The target is a polymerase beta nucleotidyltransferase domain-containing protein from unclassified Spirochaetota.

Target sequence: MLNYSIDFDYEKKYLEILKNIILFKCKDTNCKIFLFGSRARQKYRRDSDYDIGFENIDKKTFLKLKWDIEIEIEESIVPHSIDLINFDEADNNFKKYALKDIIVWKN

Starting antibody Fv, with VH and VL each numbered sequentially: VH: EVQLVQSGAEVKKPGASVKVSCKASGFPFLYHLMHWVRQRPGQGLEWIGWIFALFSQTMFDPKFQGKARITVDASISTAYLELSRLRSDDTAVYYCSRLMLEYWGQGTLVTVSS VL: AVVMTQTPLSLPVTLGQPASISCKSSQSLLNSNGYTQLNWFQQRPGQSPKRLIYLVSNRDSGVPDRFSGSGSGTDFTLKISRVEAEDLGVYYCWQNINKLYTFGQGTKLEIK

A model of the two together, with the target as the first chain:
């Protein structure tokens, strides 16, 4: 049996690690950053991805930050996949549903 | 900017221990791996291990297990490498490093001689 | 443990000519996220190591485009299209699959 208490404690810390990595990489930007998807809706499994949305960011800057963030996550102890989405380029129907239940990390 | 500043050179006798420090700045210390790597005179690079400060979790190359200890003092954003039972072939420059080994300290020469 | 084997260990060159360094791993370096965890260092004489190329083919900031990395699976290559005097030194491949790090032996690039 996995030690559920230990795994649960690490799971809370994974979110903290991700948030700190992403916010530090983006500290010199004016973009909005938020958690969306199953993690924001509180309807997730332990192995669910983290879905991170960005608004107010140009395409070139976003692609550079996405690459840098993905490398830093690889150098971390976070085992999950992350999905970094530029909402300035996303389909309007997708945005309508995804933005209903978000947790804002940075305005 | 990221900076890694290491403690000064050490001279030790065989059988002694040494503790090298690496003070970090310019990034969130708790949330990143800190690596230790050595380079013996005229030889290549050898990875020793890393520490993840938030959990004080470590990993080592098997040849350094039981020989090396890596610790942190998060209050001063400092990582430490301690080597025990030094031998002459532990003479090397010791580096701290982070982020897929992108950022390096200036190195600390440890000389082990009788 | 993953073993990294570089060939050649010493590479005499003529300035202005190409150079090629081989690195082989004892197992695949492809992780579950689709990244191939193979990287290259450059160490100039008397200096600390510097990351040159990461994740097979991505040049680090400030690295000239005469440097290129390629490969997949277990076989990787670093190429310098035209060797300049500042390129002399030692080159290491290294891997970090599963957060365990190993280096190749190094390849010394030196004047013929």
């Amino acid at each position: 049996m996995l030690n559920y208490s230990i795994d649960f404690d690490y799971e809370k810390k994974y979110l903290e690690i991700l948030k700190n990595i992403i916010l530090f990489k983006c500290k010199d930007t004016n973009c909005k950053i938020f958690l969306f998807g199953s993690r924001a809706r509180q309807k997730y499994r332990r192995d669910s991805d983290y879905d991170i949305g960005f608004e107010n960011i140009d395409k070139k800057t976003f692609l550079k930050l996405k690459w840098d963030i993905e490398i830093e996550i690889e150098e971390s102890i976070v085992p999950h996949s992350i999905d970094l989405i530029n909402f300035d380029e996303a389909d309007n129907n997708f945005k309508k549903y995804a933005l209903k239940d978000i947790i804002v990390w940075k305005n | 900017e990221v900076q890694l500043v290491q403690s000064g050179a050490e001279v030790k006798k065989p059988g002694a221990s040494v503790k090298v420090s690496c003070k970090a700045s310019g990034f969130p210390f708790l949330y990143h791996l800190m690596h230790w790597v050595r380079q013996r005179p005229g030889q290549g690079l050898e990875w020793i291990g890393w520490i993840f400060a938030l959990f004080s979790q470590t990993m080592f190359d098997p040849k350094f297990q039981g020989k090396a200890r890596i610790t942190v003092d998060a209050s001063i954003s400092t990582a430490y490498l301690e080597l025990s039972r030094l031998r002459s072939d532990d003479t090397a420059v010791y580096y701290c490093s982070r982020l897929m080994l992108e950022y390096w300290g200036q190195g600390t020469l440890v000389t082990v001689s009788s | 443990a993953v073993v990294m084997t570089q060939t050649p260990l010493s590479l005499p060159v003529t300035l202005g000519q190409p150079a090629s360094i081989s690195c082989k791993s004892s197992q695949s370096l492809l992780n579950s996220n689709g990244y191939t965890q193979l990287n290259w260092f450059q160490q100039r004489p008397g200096q600390s190591p510097k990351r040159l190329i990461y994740l097979v083919s991505n040049r680090d900031s400030g690295v000239p485009d005469r440097f290129s990395g390629s490969g997949s699976g277990t076989d990787f290559t670093l190429k310098i299209s035209r060797v300049e005097a500042e390129d002399l030194g030692v080159y290491y491949c290294w891997q970090n699959i599963n957060k365990l790090y190993t280096f190749g032996q190094g390849t010394k690039l030196e004047i013929k």

All structures and outcomes here come from comparing computed predictions, and none has been measured.

The first variant is VH L33V, in CDR-H1, where the leucine rests against target Glu75. The mutation is predicted to diminish binding, so the starting design remains the baseline. Valine still reaches Glu75, but the pose shifts, and VL loses hydrogen bonds to target Glu74 and Trp67. The shorter, beta-branched side chain may seat the Fv less well.

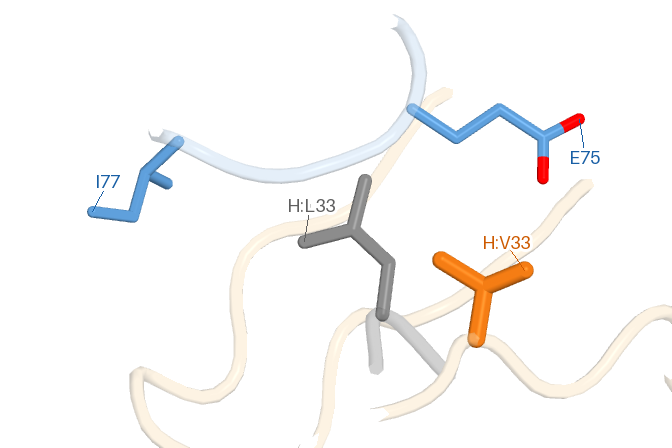
VH L33V beside target Glu75 and Ile77, with the old side chain in gray, the new one in orange and target residues in blue. Throughout, dashed lines are the polar contacts of just the one model drawn; the description keeps to bonds found in a majority of the models.

VH L54R replaces a CDR-H2 leucine that lies against target Lys13 and Ile17. It outperforms in silico and becomes the baseline. The arginine forms a salt bridge with target Glu16, while VH Phe52 and Gln57 gain contact with target Ser76 and Ile77, respectively. Pairing with an acidic helix residue probably repays the loss of some hydrophobic packing.

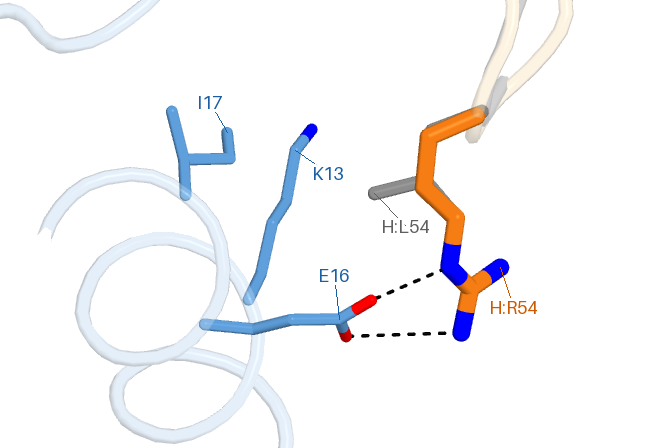
VH L54R with target Lys13, Glu16 and Ile17.

VH Y31R/VL Y35R changes two tyrosines. The first, in CDR-H1, hydrogen-bonds to target Glu16 and lies along Ile17 and Asn20; the second, in CDR-L1, hydrogen-bonds to target Glu70 and touches Glu74. The pair is predicted to be damaging and is dropped. The Fv docks differently, with VH Arg31 forming salt bridges to target Asp49 and Asp83, and VL Arg35 only grazing target Ile21. These new charge pairs apparently cannot replace the original fit.

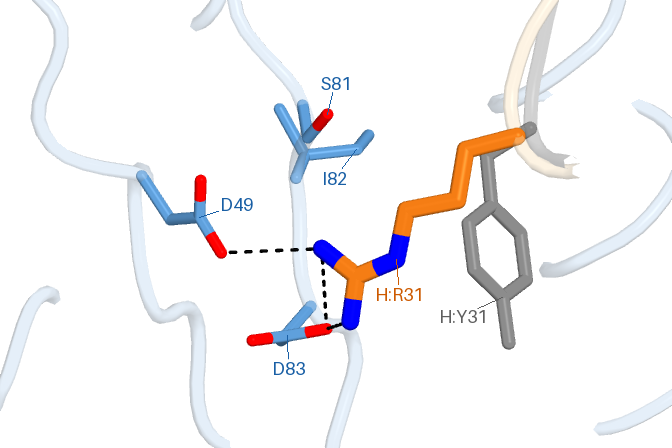
VH Y31R near target Asp49, Ser81, Ile82 and Asp83, with the old binder laid onto the new pose.

VH P28M/R54G alters the CDR-H1 proline touching target Phe24 and the arginine paired with target Glu16. This variant underperforms the baseline in silico. Methionine keeps the Phe24 contact, whereas glycine makes no lasting contact with the target. The missing salt bridge is the likelier cause, despite added backbone hydrogen bonds at target Glu75, though neither mutation is tested alone.

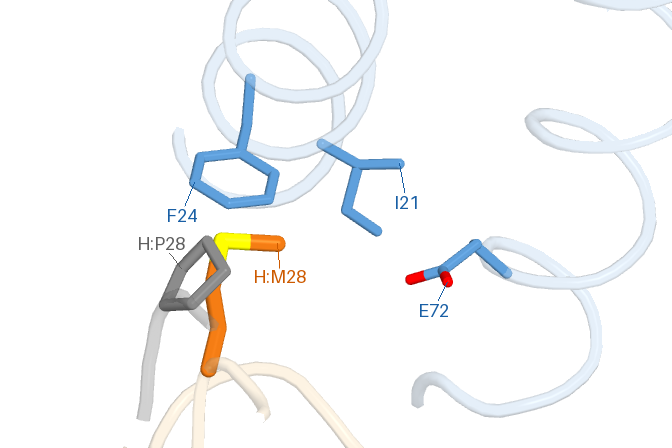
VH P28M with target Ile21, Phe24 and Glu72.

In VL N33Q/L55Y, the outgoing CDR-L1 asparagine hydrogen-bonds to target Glu74, and the CDR-L2 leucine only brushes target Trp67 and Ile71. Together the mutations are predicted to boost binding, and both join the baseline. Glutamine hydrogen-bonds to target Glu70 and the Ile82 backbone, while tyrosine settles against Trp67. Longer polar reach and a broader aromatic surface could each contribute.

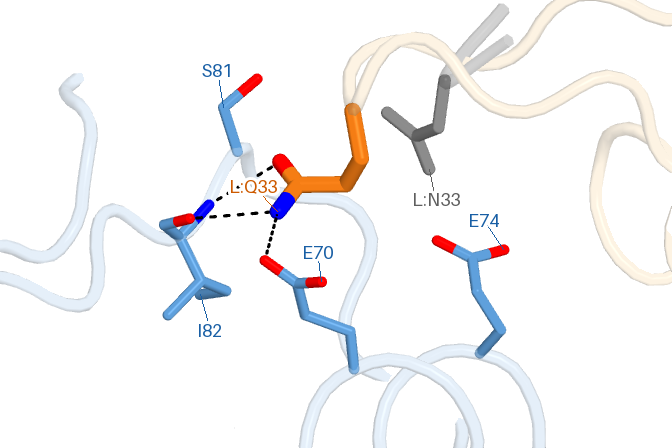
VL N33Q with target Glu70, Glu74, Ser81 and Ile82.

VL Y35R now comes alone, replacing a tyrosine that contacts target Trp67 and hydrogen-bonds to Glu70. It is predicted to be tolerated, without gain, so tyrosine stays. Arginine touches the same residues and forms a salt bridge to Glu70, apparently an even trade. This points toward VH Y31R as the trouble in the earlier pair.

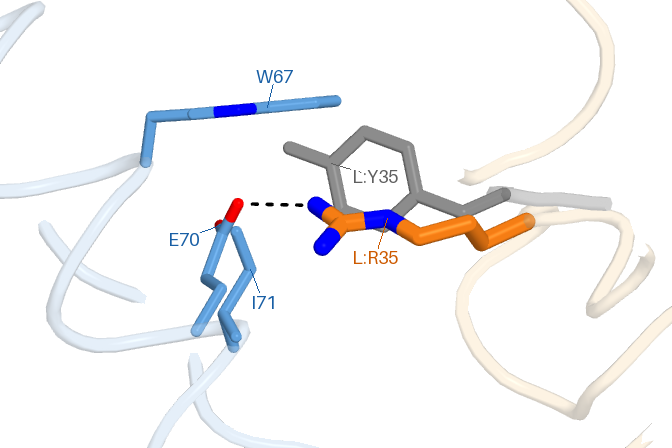
VL Y35R with target Trp67, Glu70 and Ile71.

VH L33W/VL Y55V changes the leucine that sits on target Glu75 and Ser76, with a main-chain hydrogen bond to Glu75, and the tyrosine against target Trp67. The combination is predicted to diminish binding sharply and is discarded. No reliable pose emerges, so contacts cannot explain the result. Tryptophan may crowd the target, and valine may give up useful packing.

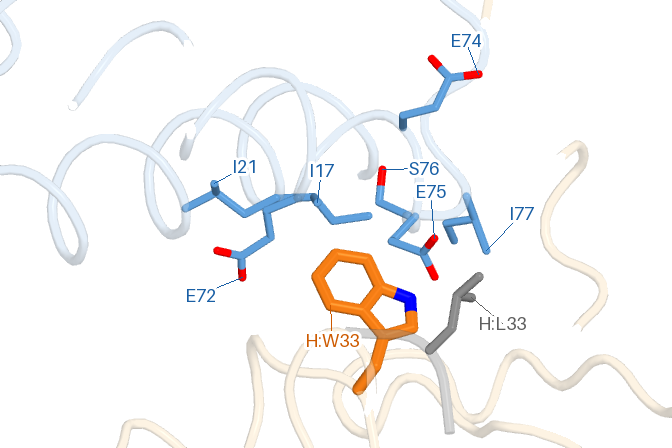
VH L33W with target Ile17, Ile21, Glu72 and Glu74 through Ile77.

VL Q33L/K99R replaces the glutamine bonded to target Glu70 and Ile82, along with a CDR-L3 lysine that pairs with target Glu74 and hydrogen-bonds to the backbone of Ile73, Glu74, Ser76 and Val78. Predicted binding is about unchanged, and neither mutation is kept. Leucine leans on Glu70, and arginine preserves the lysine's backbone bonds without the salt bridge. Either basic side chain seems able to serve these carbonyls.

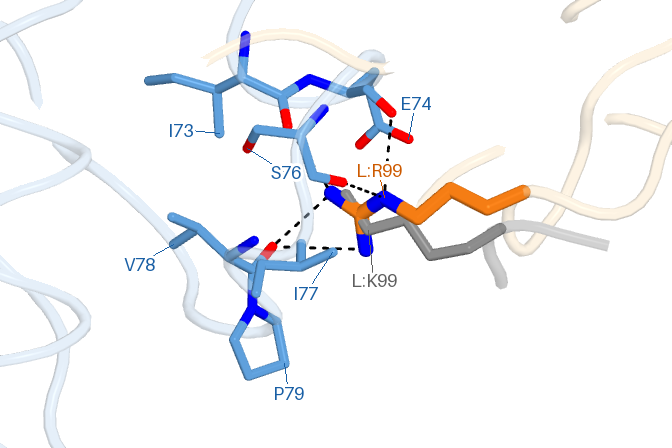
VL K99R with target Ile73, Glu74 and Ser76 through Pro79.

VH P28L/VL Y54V changes the proline on target Phe24 and a framework tyrosine that hydrogen-bonds to target Trp67 and touches Ile71. The variant is predicted to be advantageous and becomes the baseline. Leucine retains Phe24 and valine retains Trp67, without the hydrogen bond. Elsewhere, VH Met100 regains a backbone hydrogen bond to target Glu75, and VL Lys99 meets target Ile77. The direct contacts do not explain the gain, which may reflect a subtle reseating.

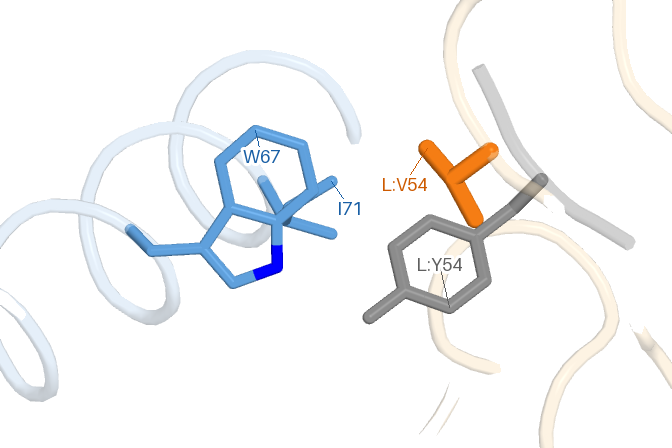
VL Y54V with target Trp67 and Ile71.

VH H32Q replaces a CDR-H1 histidine that lies against target Glu72 and hydrogen-bonds to it. The variant runs level with the baseline in silico, and histidine is retained. Glutamine only skims target Glu72 and Glu75, suggesting that the histidine's bond adds little overall.

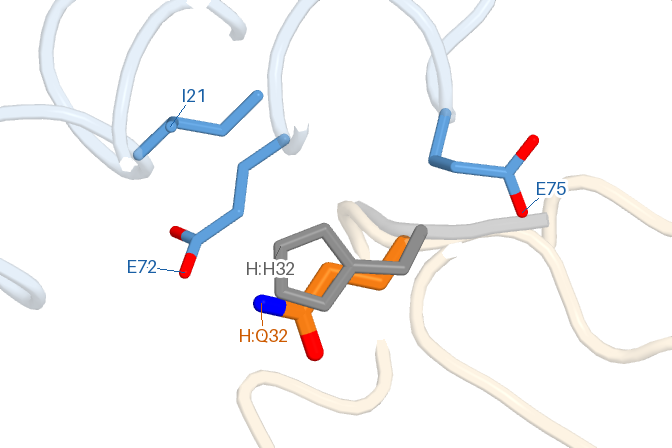
VH H32Q with target Ile21, Glu72 and Glu75.

VH L28R/Y31D puts charges in place of the leucine on target Phe24 and the tyrosine on target Glu16, Ile17 and Asn20. It is predicted to diminish binding and is set aside. Arginine still touches Phe24, but aspartate hardly engages the target, and VH Arg54 loses its salt bridge. A short acid probably cannot cover this helix as the ring does, and may disturb the neighboring charge pair.

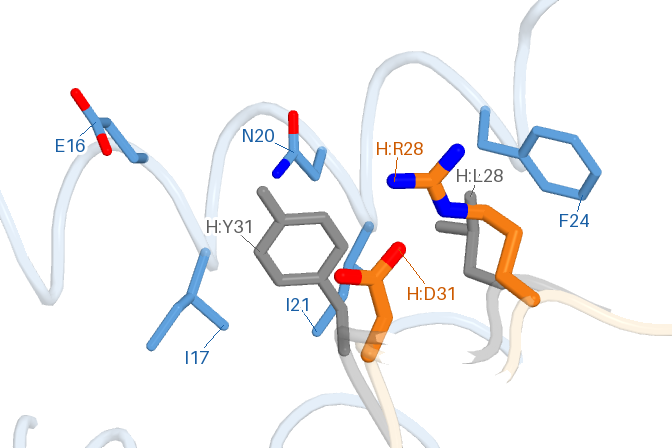
VH L28R/Y31D with target Glu16, Ile17, Asn20, Ile21 and Phe24.

VH Y31R, by itself, removes that same tyrosine from target Glu16, Ile17 and Asn20. It is predicted to be severely damaging, and the baseline stands. The Fv again takes a different pose, with the arginine paired to target Asp83. Although nearby Glu16 might seem to invite a positive charge, the ring's packing and hydrogen bond appear important for holding the original pose.

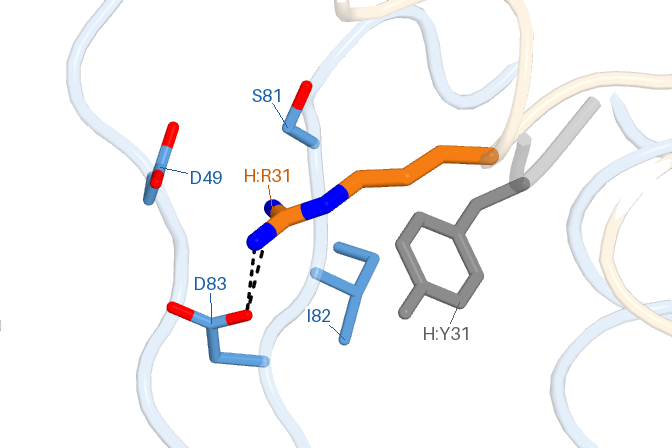
VH Y31R near target Asp49, Ser81, Ile82 and Asp83, with the old binder superimposed on the new pose.

VH Y31G/L99Q removes the tyrosine side chain from the target's Glu16 helix and changes a CDR-H3 leucine that contacts target Glu72. In silico it underperforms by a wide margin and is not kept. The complex cannot be modelled with confidence, leaving no contacts to interpret. Loss of the ring fits the other results at VH position 31, but the glutamine may also contribute.

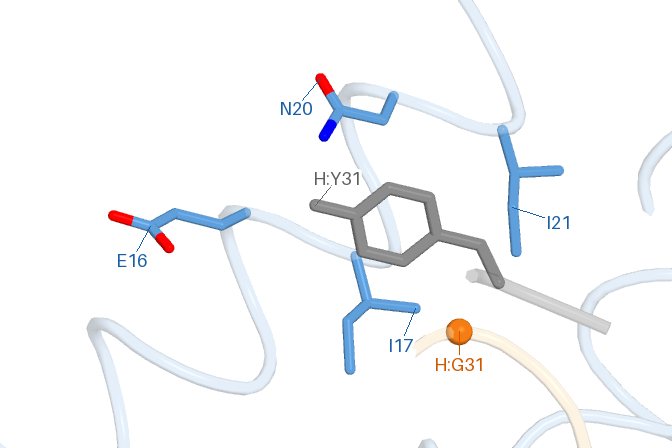
VH Y31G with target Glu16, Ile17, Asn20 and Ile21.

VH F55R/VL Y35F replaces a CDR-H2 phenylalanine on target Lys13 and Ile17, and removes the hydroxyl from the tyrosine that contacts target Trp67 and bonds to Glu70. Predicted binding falls steeply, so both are dropped. In a different pose, VH Arg55 meets target Trp67 and pairs with Glu70, while VL Phe35 lands on target Ile17. The two positions have effectively swapped helices, perhaps because arginine suits the acidic one better, though neither mutation is isolated.

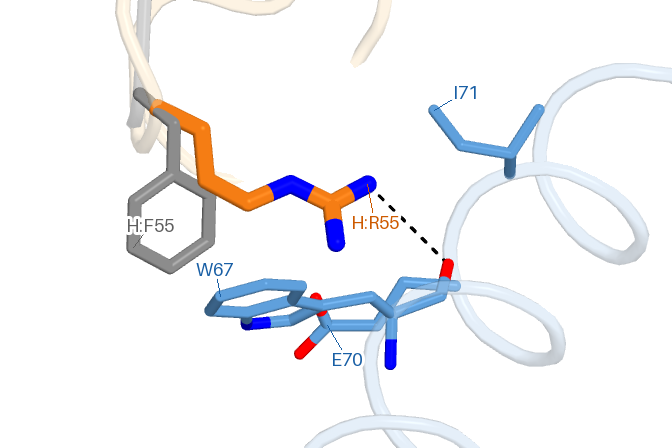
VH F55R near target Trp67, Glu70 and Ile71, with the old binder laid onto the new pose.

VH R54L/VL Q33L substitutes leucines for the arginine paired with target Glu16 and the glutamine that now touches target Ser81 and bonds to the Ile82 backbone. The variant is predicted to be damaging and is not adopted. VH Leu54 rests on target Ile17, and VL Leu33 on target Glu70. Since VL Q33L is tolerated in another pairing, the lost salt bridge is the more plausible cause.

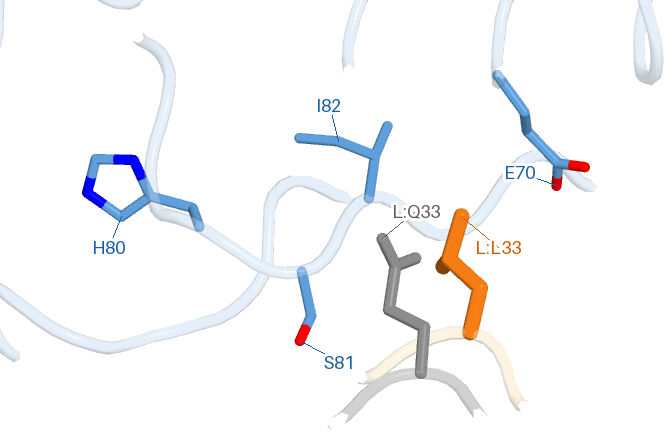
VL Q33L with target Glu70, His80, Ser81 and Ile82.

VH L28G strips away the side chain lying on target Phe24. The mutation is predicted to be tolerated but brings no advantage, so leucine stays. Glycine has no persistent target contact, implying that this packing matters little. It also hints that the earlier VH P28L/VL Y54V gain comes from removing proline or from the VL mutation.

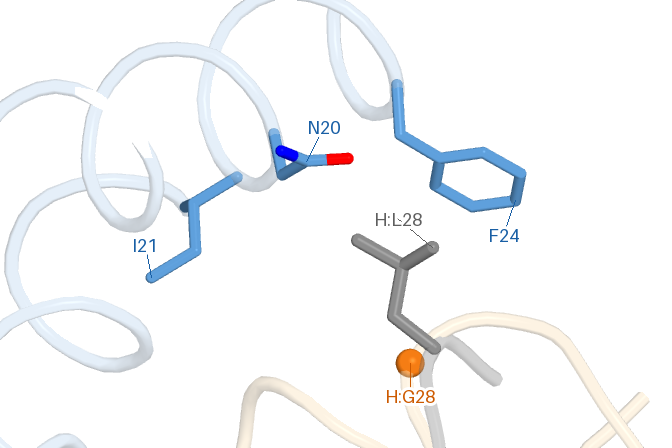
VH L28G with target Asn20, Ile21 and Phe24.

VH Y31E/H32N changes the tyrosine bonded to target Glu16 and the histidine bonded to target Glu72. It underperforms in silico, leaving the baseline in place. Glutamate contacts target Ile17 and Ile21 and hydrogen-bonds to Asn20, while asparagine bonds to the target Glu75 backbone. As with aspartate at VH position 31, however, VH Arg54 loses its salt bridge, which suggests that an added acid upsets that pairing.

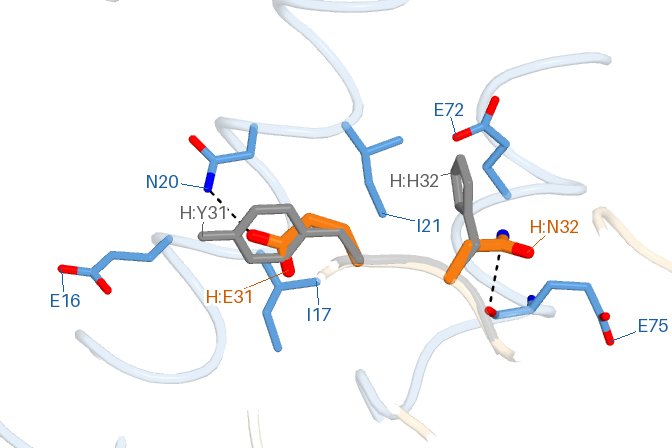
VH Y31E/H32N with target Glu16, Ile17, Asn20, Ile21, Glu72 and Glu75.

The best design overall carries VH P28L/L54R and VL N33Q/Y54V/L55Y. It far outperforms the starting Fv in silico, and its interface is predicted with confidence.

Final sequence: VH: EVQLVQSGAEVKKPGASVKVSCKASGFLFLYHLMHWVRQRPGQGLEWIGWIFARFSQTMFDPKFQGKARITVDASISTAYLELSRLRSDDTAVYYCSRLMLEYWGQGTLVTVSS VL: AVVMTQTPLSLPVTLGQPASISCKSSQSLLNSQGYTQLNWFQQRPGQSPKRLIVYVSNRDSGVPDRFSGSGSGTDFTLKISRVEAEDLGVYYCWQNINKLYTFGQGTKLEIK

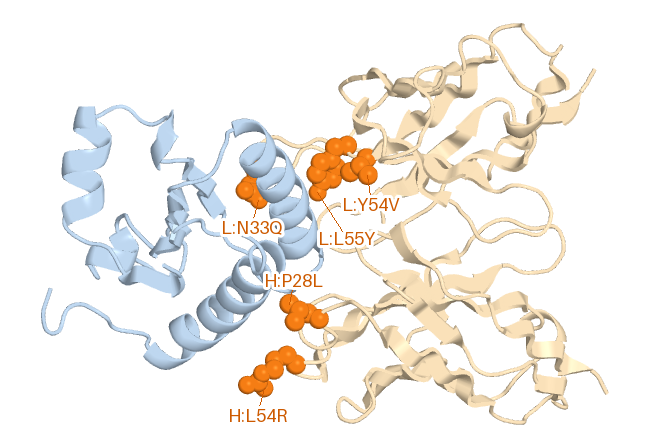
The whole final complex, with the target in pale blue, the binder in pale orange and side chains that differ from the start as orange spheres.

The predictions favor a binder that spans two target helices and holds the loop following Glu75. On the helix bearing target Lys13 to Asn20, the clearest preferences are VH Tyr31, for packing and a hydrogen bond, and VH Arg54, for a salt bridge to target Glu16. Aromatic VH Phe52 and Phe55 cover target Ile17 beside them. Centrally, leucine is the preferred fit among the residues tried at VH position 33, while VH His35, VH Met100 and VL Tyr101, none of them varied, hydrogen-bond to target Glu75.

Around target Trp67, the predictions favor a small VL Val54 beside an aromatic VL Tyr55, although each is introduced with another mutation. VL position 35 accepts tyrosine or arginine as a partner for target Glu70, and VL position 99 appears to accept either lysine or arginine against the loop backbone. VH positions 28 and 32 and VL position 33 look more forgiving. The changes to avoid are a charge or glycine at VH position 31, loss of VH Arg54, valine at VH position 33 and, on evidence from pairs only, tryptophan there or arginine at VH position 55. On this acidic surface, added positive charge is predicted to help only where it finds a partner while preserving the pose.